A nanobody against the laminin IV type A domain of mouse perlecan

The surface this nanobody covers has a largely hydrophobic helical patch, bordered by aspartates and asparagines. It belongs to the laminin IV type A domain of mouse basement membrane-specific heparan sulfate proteoglycan core protein, or perlecan. All the structures and outcomes we discuss are computed, and none has been checked by experiment.

Here is the target: AQVLGASEQPSQFSLSNAAGTHTTSEGVSSPAPGELSFSSFHNLLSEPYFWSLPASFRGDKVTSYGGELRFTVMQRPRPSSAPLHRQPLVVLQGNNIVLEHHASRDPSPGQPSNFIVPFQEQAWQRPDGQPATREHLLMALAGIDALLIQASYTQQPAESRLSGISMDVAVPENTGQDSAREVEQ

And here is the starting nanobody: EVQLVESGGGVVQPGGSLRLSCAASGFTVSKKAMSWVRQAPGKGPEWVSSISRGKDITLYADSVKGRFTISRDNSKNTLYLQMNSLRPEDTALYYCARDAKIGTPKPPFYSSQGTLVTVSS

Predicted complex (target, then binder):
């Protein structure tokens, strides 16, 4: 397998609501090499926001199937900020399919948390809560429009940081199962 | 300006076959995810099949797997649905659609007419 890493240039990243109706790169900074930061949540709409990964993560990534997305997040809420209702940690959008990966717990405030998200259907669900199938995941990966990583974790976030972003690509098909392009359940 | 025009419907006996066509204009069919959706009399729309942009990754509703095949011909800017082993429950008005979201309720772009398939003995 090969690994796709992210550029450290802040201008290649943006913050987006889940619907994609509000997106901004204004306020994204790099306080240290390999690390992105955003603190201007007061300028955003009152809803959950996500890091939108650069264009290099979009398009045909069907060969990421069987691999992983890896990243580190840190978040700080404003004092007394209430948690958001459960949000997906990662949203994958492609070919008009939306899939969600939900973590078992949120990152502890102020503590960097490492995540590994498999590109296997067992790690993903549809927005209505139904499990993803292999076909759903392959279809989404074949034409990624957006890959989003949760940035806000409370109703009044103060800071979100993202680092260590990498994604497996060109993963060999190594299951002994049918072709990944057309899979029966 | 964007237009989708379906054809190829008709009346067929159970076990028969039909091939539906969807001629697209105003956009390039290979650059969008494309779908077939059907609506039986008195029922809501039912997603049937989708094909990815660029590559030909395909997805089918369980009710049609193994019987229907979605494809496209990029030189003719046309989407197809090959329907084999037709059953009476496949009777419906069939539409091709661009931007149909799978798993979420969002209005896709449909043609205005569709093509009627009737499967009856």
């Amino acid at each position: 397998a090969q690994v796709l890493g992210a550029s450290e240039q802040p201008s290649q990243f943006s913050l987006s609501n889940a619907a994609g109706t509000h997106t901004t790169s204004e306020g994204v900074s790099s306080p240290a090499p390999g690390e992105l930061s955003f603190s201007s949540f007061h300028n955003l709409l009152s809803e959950p926001y996500f890091w939108s990964l650069p264009a290099s993560f979009r398009g045909d990534k069907v060969t990421s199937y069987g691999g992983e997305l890896r990243f580190t997040v840190m978040q700080r809420p404003r004092p007394s900020s209430a948690p958001l209702h459960r949000q997906p940690l990662v949203v994958l959008q492609g070919n008009n399919i939306v899939l969600e990966h939900h973590a078992s717990r949120d990152p502890s405030p102020g503590q960097p948390s490492n995540f590994i998200v498999p590109f296997q259907e067992q790690a993903w669900q549809r927005p209505d809560g139904q499990p993803a199938t292999r076909e759903h995941l392959l279809m989404a990966l074949a034409g990624i429009d957006a890959l989003l990583i949760q940035a806000s974790y409370t109703q009044q976030p103060a800071e979100s940081r993202l680092s260590g972003i990498s994604m497996d690509v060109a993963v060999p098909e190594n299951t002994g199962q049918d072709s990944a392009r057309e899979v029966e359940q | 300006e964007v237009q989708l025009v379906e054809s190829g419907g008709g009346v067929v006996q159970p076990g028969g076959s039909l091939r539906l066509s969807c001629a697209a204009s105003g956009f390039t069919v290979s650059k969008k995810a494309m779908s077939w959706v059907r609506q039986a009399p008195g029922k809501g729309p039912e997603w049937v099949s989708s094909i990815s942009r660029g590559k030909d990754i395909t997805l089918y509703a369980d009710s049609v797997k193994g019987r229907f095949t979605i494809s496209r011909d990029n030189s003719k800017n046309t989407l197809y649905l090959q329907m084999n082993s037709l059953r009476p429950e496949d009777t419906a008005l069939y539409y091709c659609a661009r931007d149909a979201k799978i798993g979420t309720p969002k209005p896709p772009f449909y043609s205005s007419q569709g093509t009627l398939v009737t499967v009856s003995s």

Numbering runs sequentially along each chain, with no antibody scheme. At the outset, the binder's Ile57 rests on the target's Leu138, Met139 and Ala142, and binder Leu59 lies against Glu135 and His136 of that helix. Binder Arg53 and Lys55 form salt bridges with target Asp145 and Asp60, respectively, while binder Ala33 touches target Asn95. Each mutant is made from the working design, the best binder so far, and compared with it.

We begin with Ile57Gln, which ranks lower. Glutamine still touches target Met139 and Ala142 but loses Leu138, and the binder shifts. A polar amide is probably a poor substitute for a branched hydrocarbon on this greasy patch.

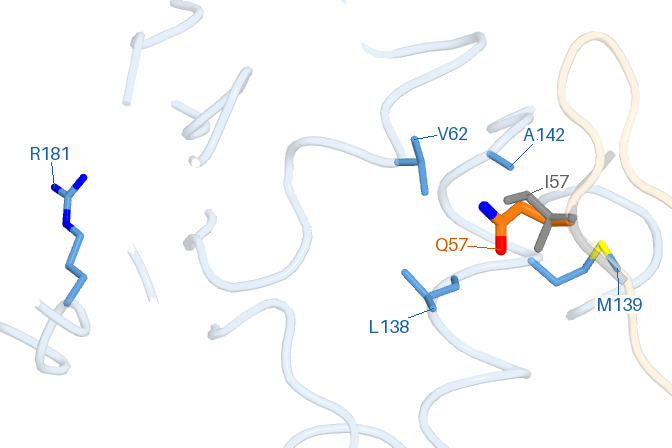
Ile57Gln is shown near target Leu138, Met139 and Ala142, with the old side chain gray, the new one orange and target residues blue. Here and below, any dashes link polar atoms that lie close in one sampled model; the text follows the consensus of the predictions, so the two can differ.

Arg53His scores about level with the working design. Histidine gives up the salt bridge to target Asp145 and the hydrogen bonds to the backbone of Gly143 and Ile144. It keeps the backbone hydrogen bond to target Asn95 and adds hydrogen bonding and packing there, which may compensate. Arginine stays.

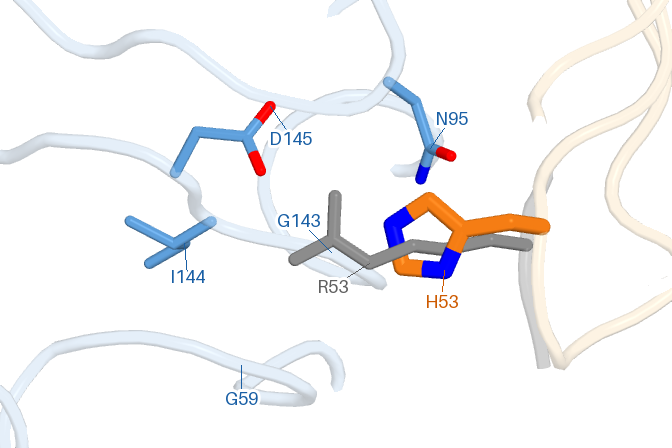
Arg53His is shown with target Asn95, Gly143 and Asp145.

Thr58Tyr is predicted to be harmless, but no better. Threonine grazes target Met139, and tyrosine adds only glancing contact with Arg181 through Val183. The binder shifts, gaining some packing elsewhere but losing its salt bridge to target Asp60, so the effects may cancel. We keep threonine.

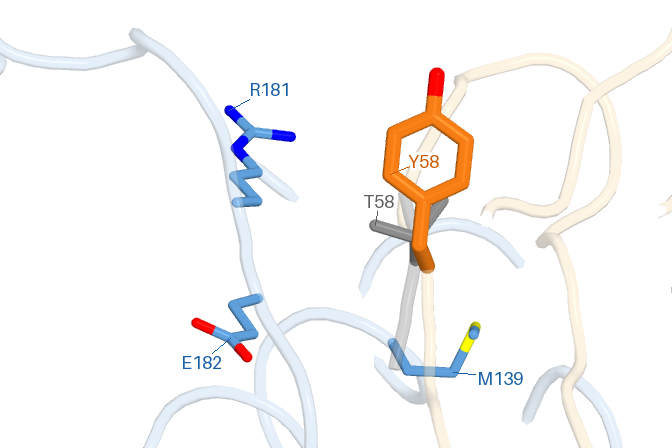
Thr58Tyr is shown with target Met139, Arg181 and Glu182.

Gly103Arg scores below the working design. Glycine has no stable contact, whereas arginine hydrogen-bonds to the target's Ser52 and lies against its Asp145 and Ala146. The binder moves, however, and its Ile57 leaves target Leu138, which may cost more than the new contacts return.

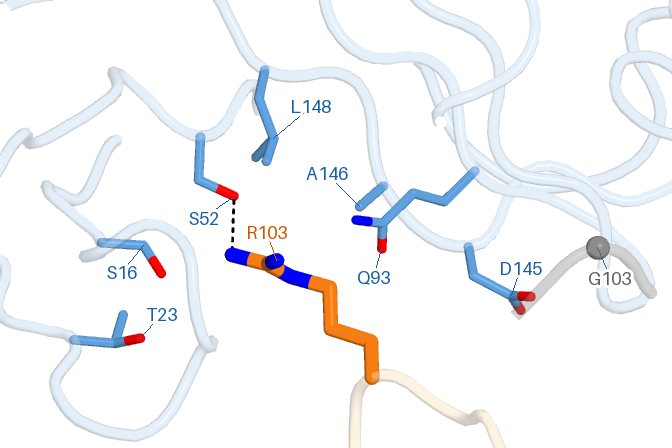
Gly103Arg is shown near target Ser52, Asp145 and Ala146, with the old binder laid onto the new pose.

With Ser52His, predicted binding is far weaker. The binder's serine lightly brushes target Asn95, Met139 and Ala142, and the mutant cannot be placed reliably. We can only infer that a ring is too bulky for this space.

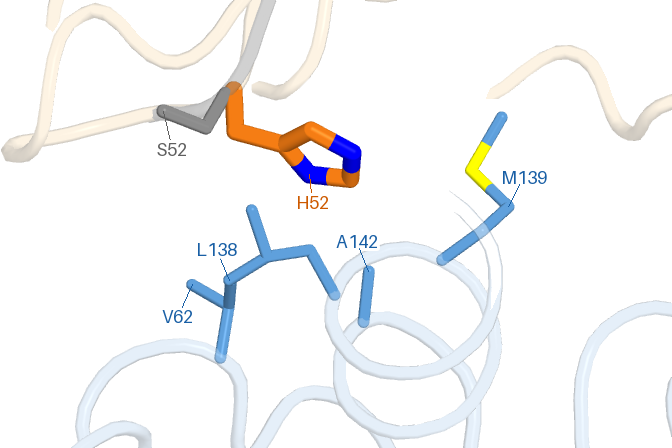
Ser52His is shown near target Leu138, Met139 and Ala142, with the old binder overlaid on the new pose.

Thr58Ser + Asp99Asn ranks far lower, with no trustworthy binding arrangement. The original residues only skim target Met139 and Asn96, respectively, so their contacts do not explain the drop, and we cannot blame either mutation alone.

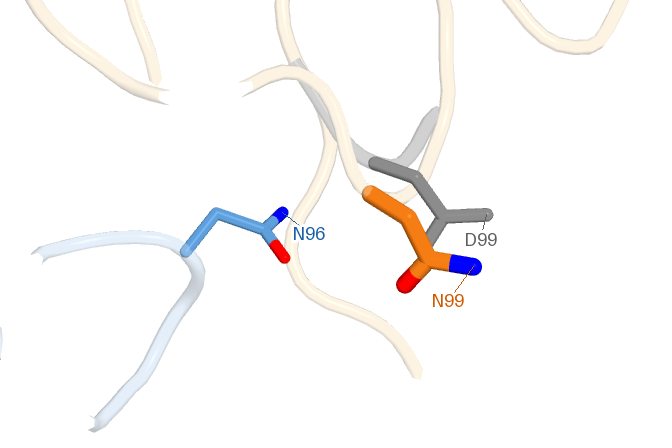
Asp99Asn is shown beside target Asn96.

Lys55Arg scores above the starting sequence and becomes our working design. Like lysine, arginine lies against target Asp60 and Val62 and forms a salt bridge with the aspartate. The pose shifts, but the partners are unchanged. Perhaps the broad, flat guanidinium group meets the carboxylate with better geometry.

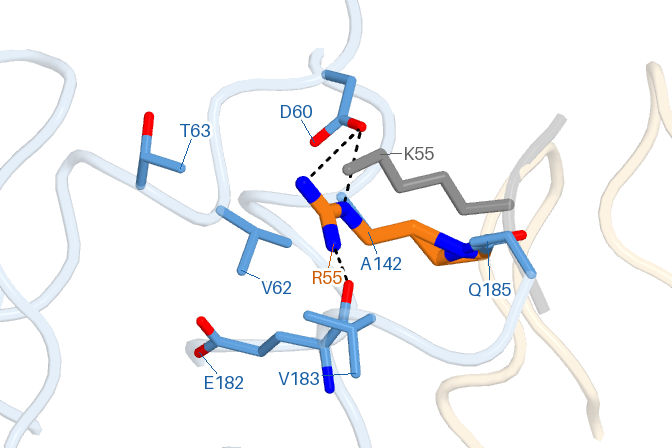
Lys55Arg is shown with target Asp60 and Val62.

Arg53Gln + Arg55Leu is predicted to be harmful. Glutamine retains only the backbone hydrogen bond to target Asn95, and leucine only the packing against target Val62. Both salt bridges disappear, and new backbone hydrogen bonds from binder Ala100 and Ile102 apparently cannot make up for the losses.

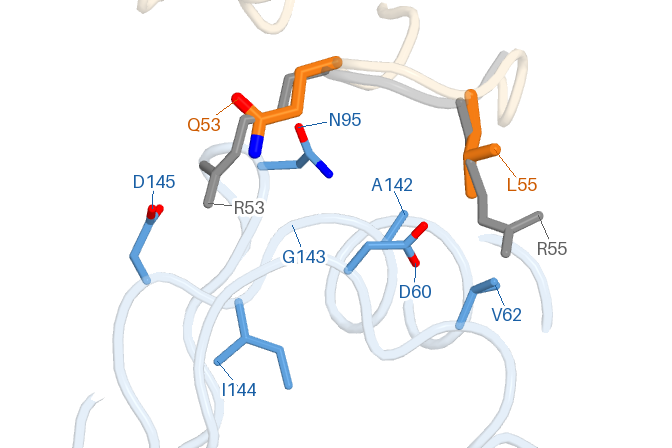
Arg53Gln + Arg55Leu is shown with target Asp60, Val62, Asn95 and Asp145.

Ser52Ala ranks higher, and we carry it forward alongside Arg55. Alanine makes the same faint contacts with target Asn95, Met139 and Ala142, so these offer no explanation. Plausibly, dropping the hydroxyl avoids burying a polar group beside the hydrophobic helix.

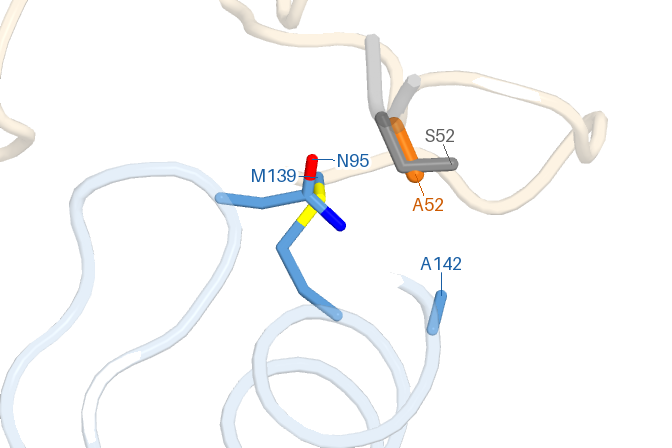
Ser52Ala is shown with target Asn95, Met139 and Ala142.

For Asp99Tyr, predicted binding is weaker. Tyrosine presses against target Asn96, which aspartate only grazes, and other contacts appear elsewhere, while binder Leu59 loses target Glu135. That loss may matter, though the contacts give no clear cause. Touching more of the target does not guarantee a better design.

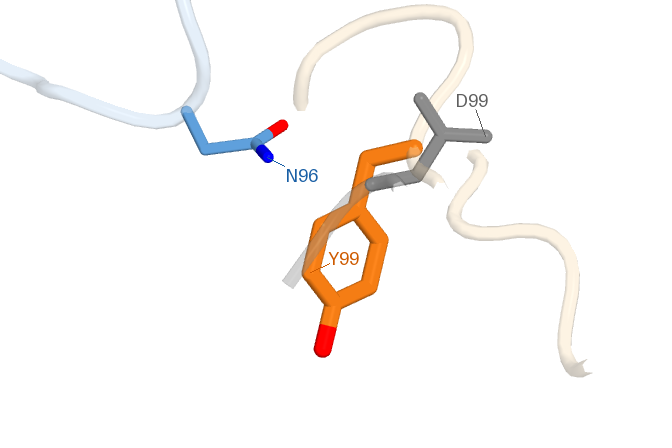
Asp99Tyr is shown beside target Asn96.

Arg53Gln, now on its own, scores far below the working design. The salt bridge to target Asp145 and the hydrogen bonds to Asn95 and Gly143 give way to faint contacts, and binder Arg55 loses its packing against target Asp60. Unlike histidine earlier, glutamine finds no firmer hold on Asn95, which may be why the two replacements fare so differently.

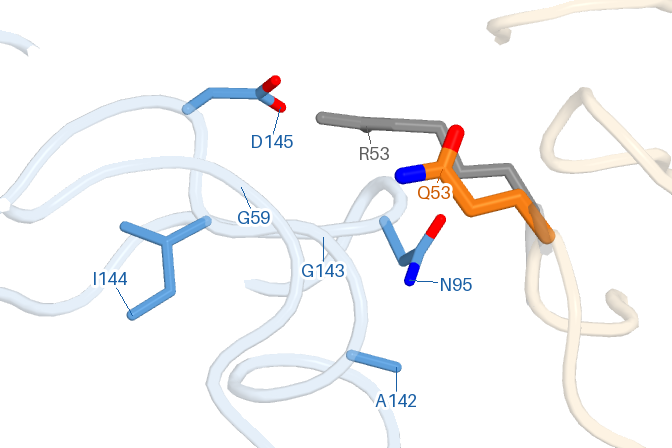
Arg53Gln is shown with target Asn95, Gly143 and Asp145.

The reversion Arg55Lys probably ranks lower. Both side chains touch target Asp60 and Val62 and make the salt bridge, so the contacts do not separate them. The result is uncertain, but it agrees with the earlier preference for arginine, which we retain.

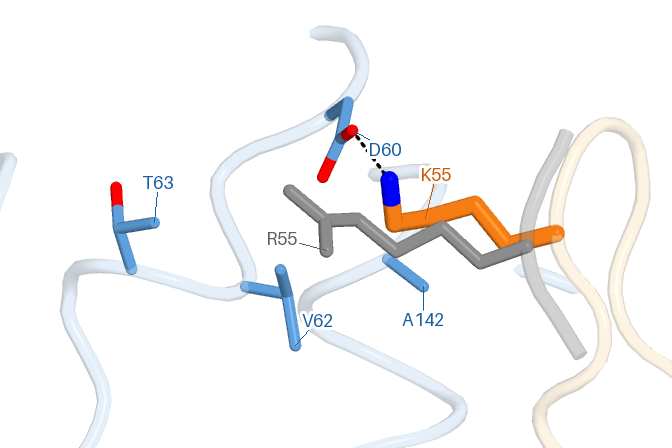
Arg55Lys is shown with target Asp60 and Val62.

Ala52Asn is predicted to be very harmful. Alanine sits lightly against target Asn95, Met139 and Ala142, whereas with asparagine no dependable pose emerges. Together with histidine, this suggests there is little room for anything larger than serine.

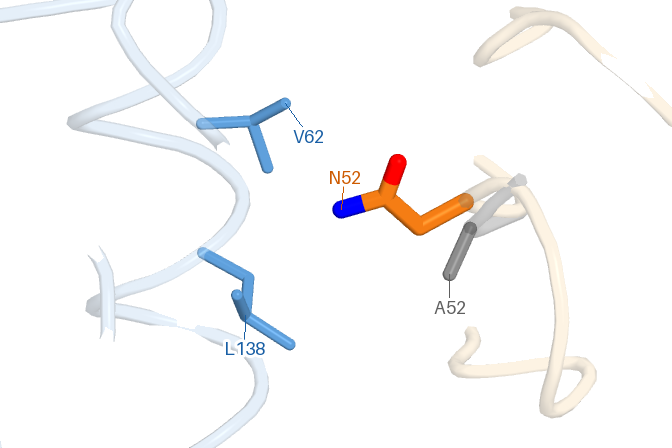
Ala52Asn is shown near target Val62 and Leu138, with the old binder superimposed on the new pose.

Ala52Ser + Asp56Gly leaves predicted binding about the same. Serine settles against target Asn95 and Met139, and binder Ile102 gains contact with target Asn96 and Met139. Position 56 has no lasting contact as either residue. The extra packing brings no evident net benefit, and the pair is not adopted.

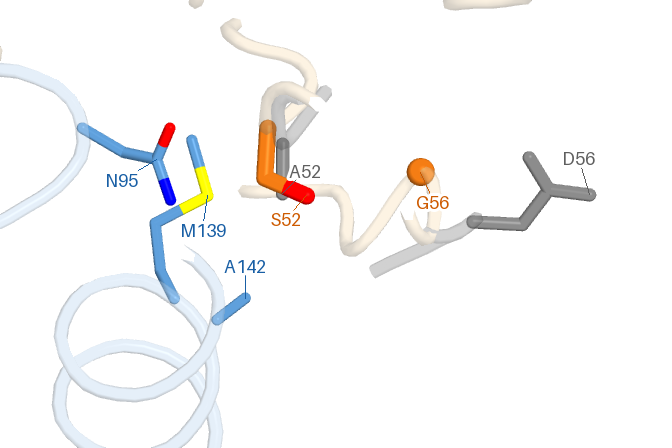
Ala52Ser + Asp56Gly is shown with target Asn95, Met139 and Ala142.

Ala100Leu + Gly103Asp is predicted to be helpful, and both mutations join the working design. Leucine, like alanine, only brushes target Asn96. Aspartate forms a salt bridge with target Arg126, where glycine has no steady partner. That charge pair is the likelier source of the gain, and arginine at this position could not have formed it, but neither mutation is tested alone.

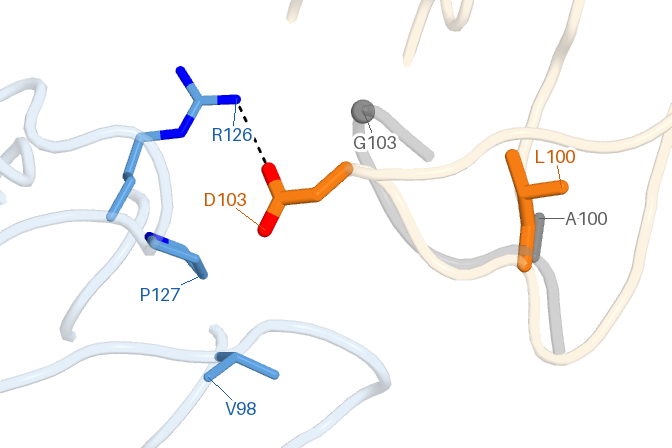
Ala100Leu + Gly103Asp is shown with target Val98, Arg126 and Pro127.

On this new background, Ala52Ser + Asp56Gly scores below the working design. Serine rests against target Met139, while glycine loses the light contacts that Asp56 now makes with target Val183 through Gln185. Binder Arg55 gains a salt bridge to target Glu184 but loses packing against Asp60, and binder Ile57 trades target Val62 for Ala142. These rearrangements may explain the cost, and they remind us that the same mutations can fare differently in another sequence.

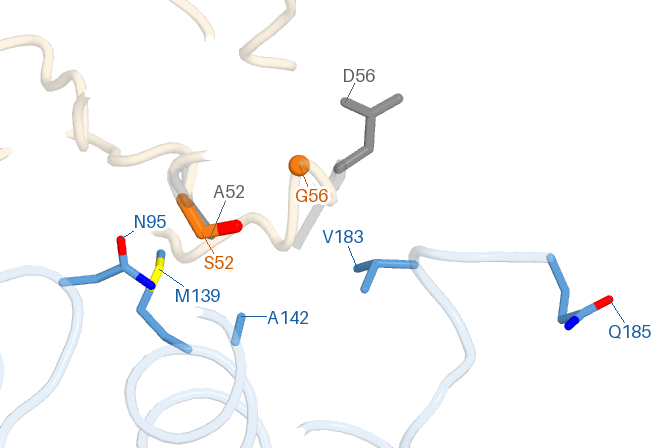
Ala52Ser + Asp56Gly is shown with target Met139, Val183 and Gln185.

The best design overall therefore carries Ser52Ala + Lys55Arg + Ala100Leu + Gly103Asp. It ranks far higher than the start, and its interface is predicted with moderate confidence.

Here is its sequence: EVQLVESGGGVVQPGGSLRLSCAASGFTVSKKAMSWVRQAPGKGPEWVSSIARGRDITLYADSVKGRFTISRDNSKNTLYLQMNSLRPEDTALYYCARDLKIDTPKPPFYSSQGTLVTVSS

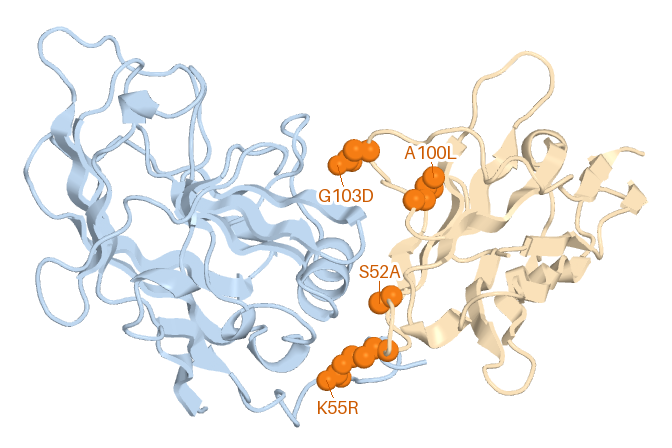
The whole final complex is shown with the target pale blue, the binder pale orange and the side chains that differ from the start as orange spheres.

So what does this target want from a binder? The predictions favor a hydrophobic center with matched charges around it. Binder Ile57 covers target Val62, Leu138 and Met139, with binder Leu59 against target Glu135 and His136. Binder Ala33 and Ile102 add packing on target Asn95 and Ile97, although of these positions only 57 is varied. Arginines at binder positions 53 and 55 pair with target Asp145 and Asp60, and histidine is tolerated at 53 in the starting background. Aspartate at binder position 103, introduced together with leucine at 100, meets target Arg126. Binder position 52 is best kept tiny, preferably as alanine.

The predictions argue against histidine or asparagine at binder position 52, glutamine at 53 or 57, tyrosine at 99 and arginine at 103. They also disfavor Thr58Ser + Asp99Asn and, in the best design, Ala52Ser + Asp56Gly. In these models, new contacts seem most useful when the existing helix packing and salt bridges stay in place.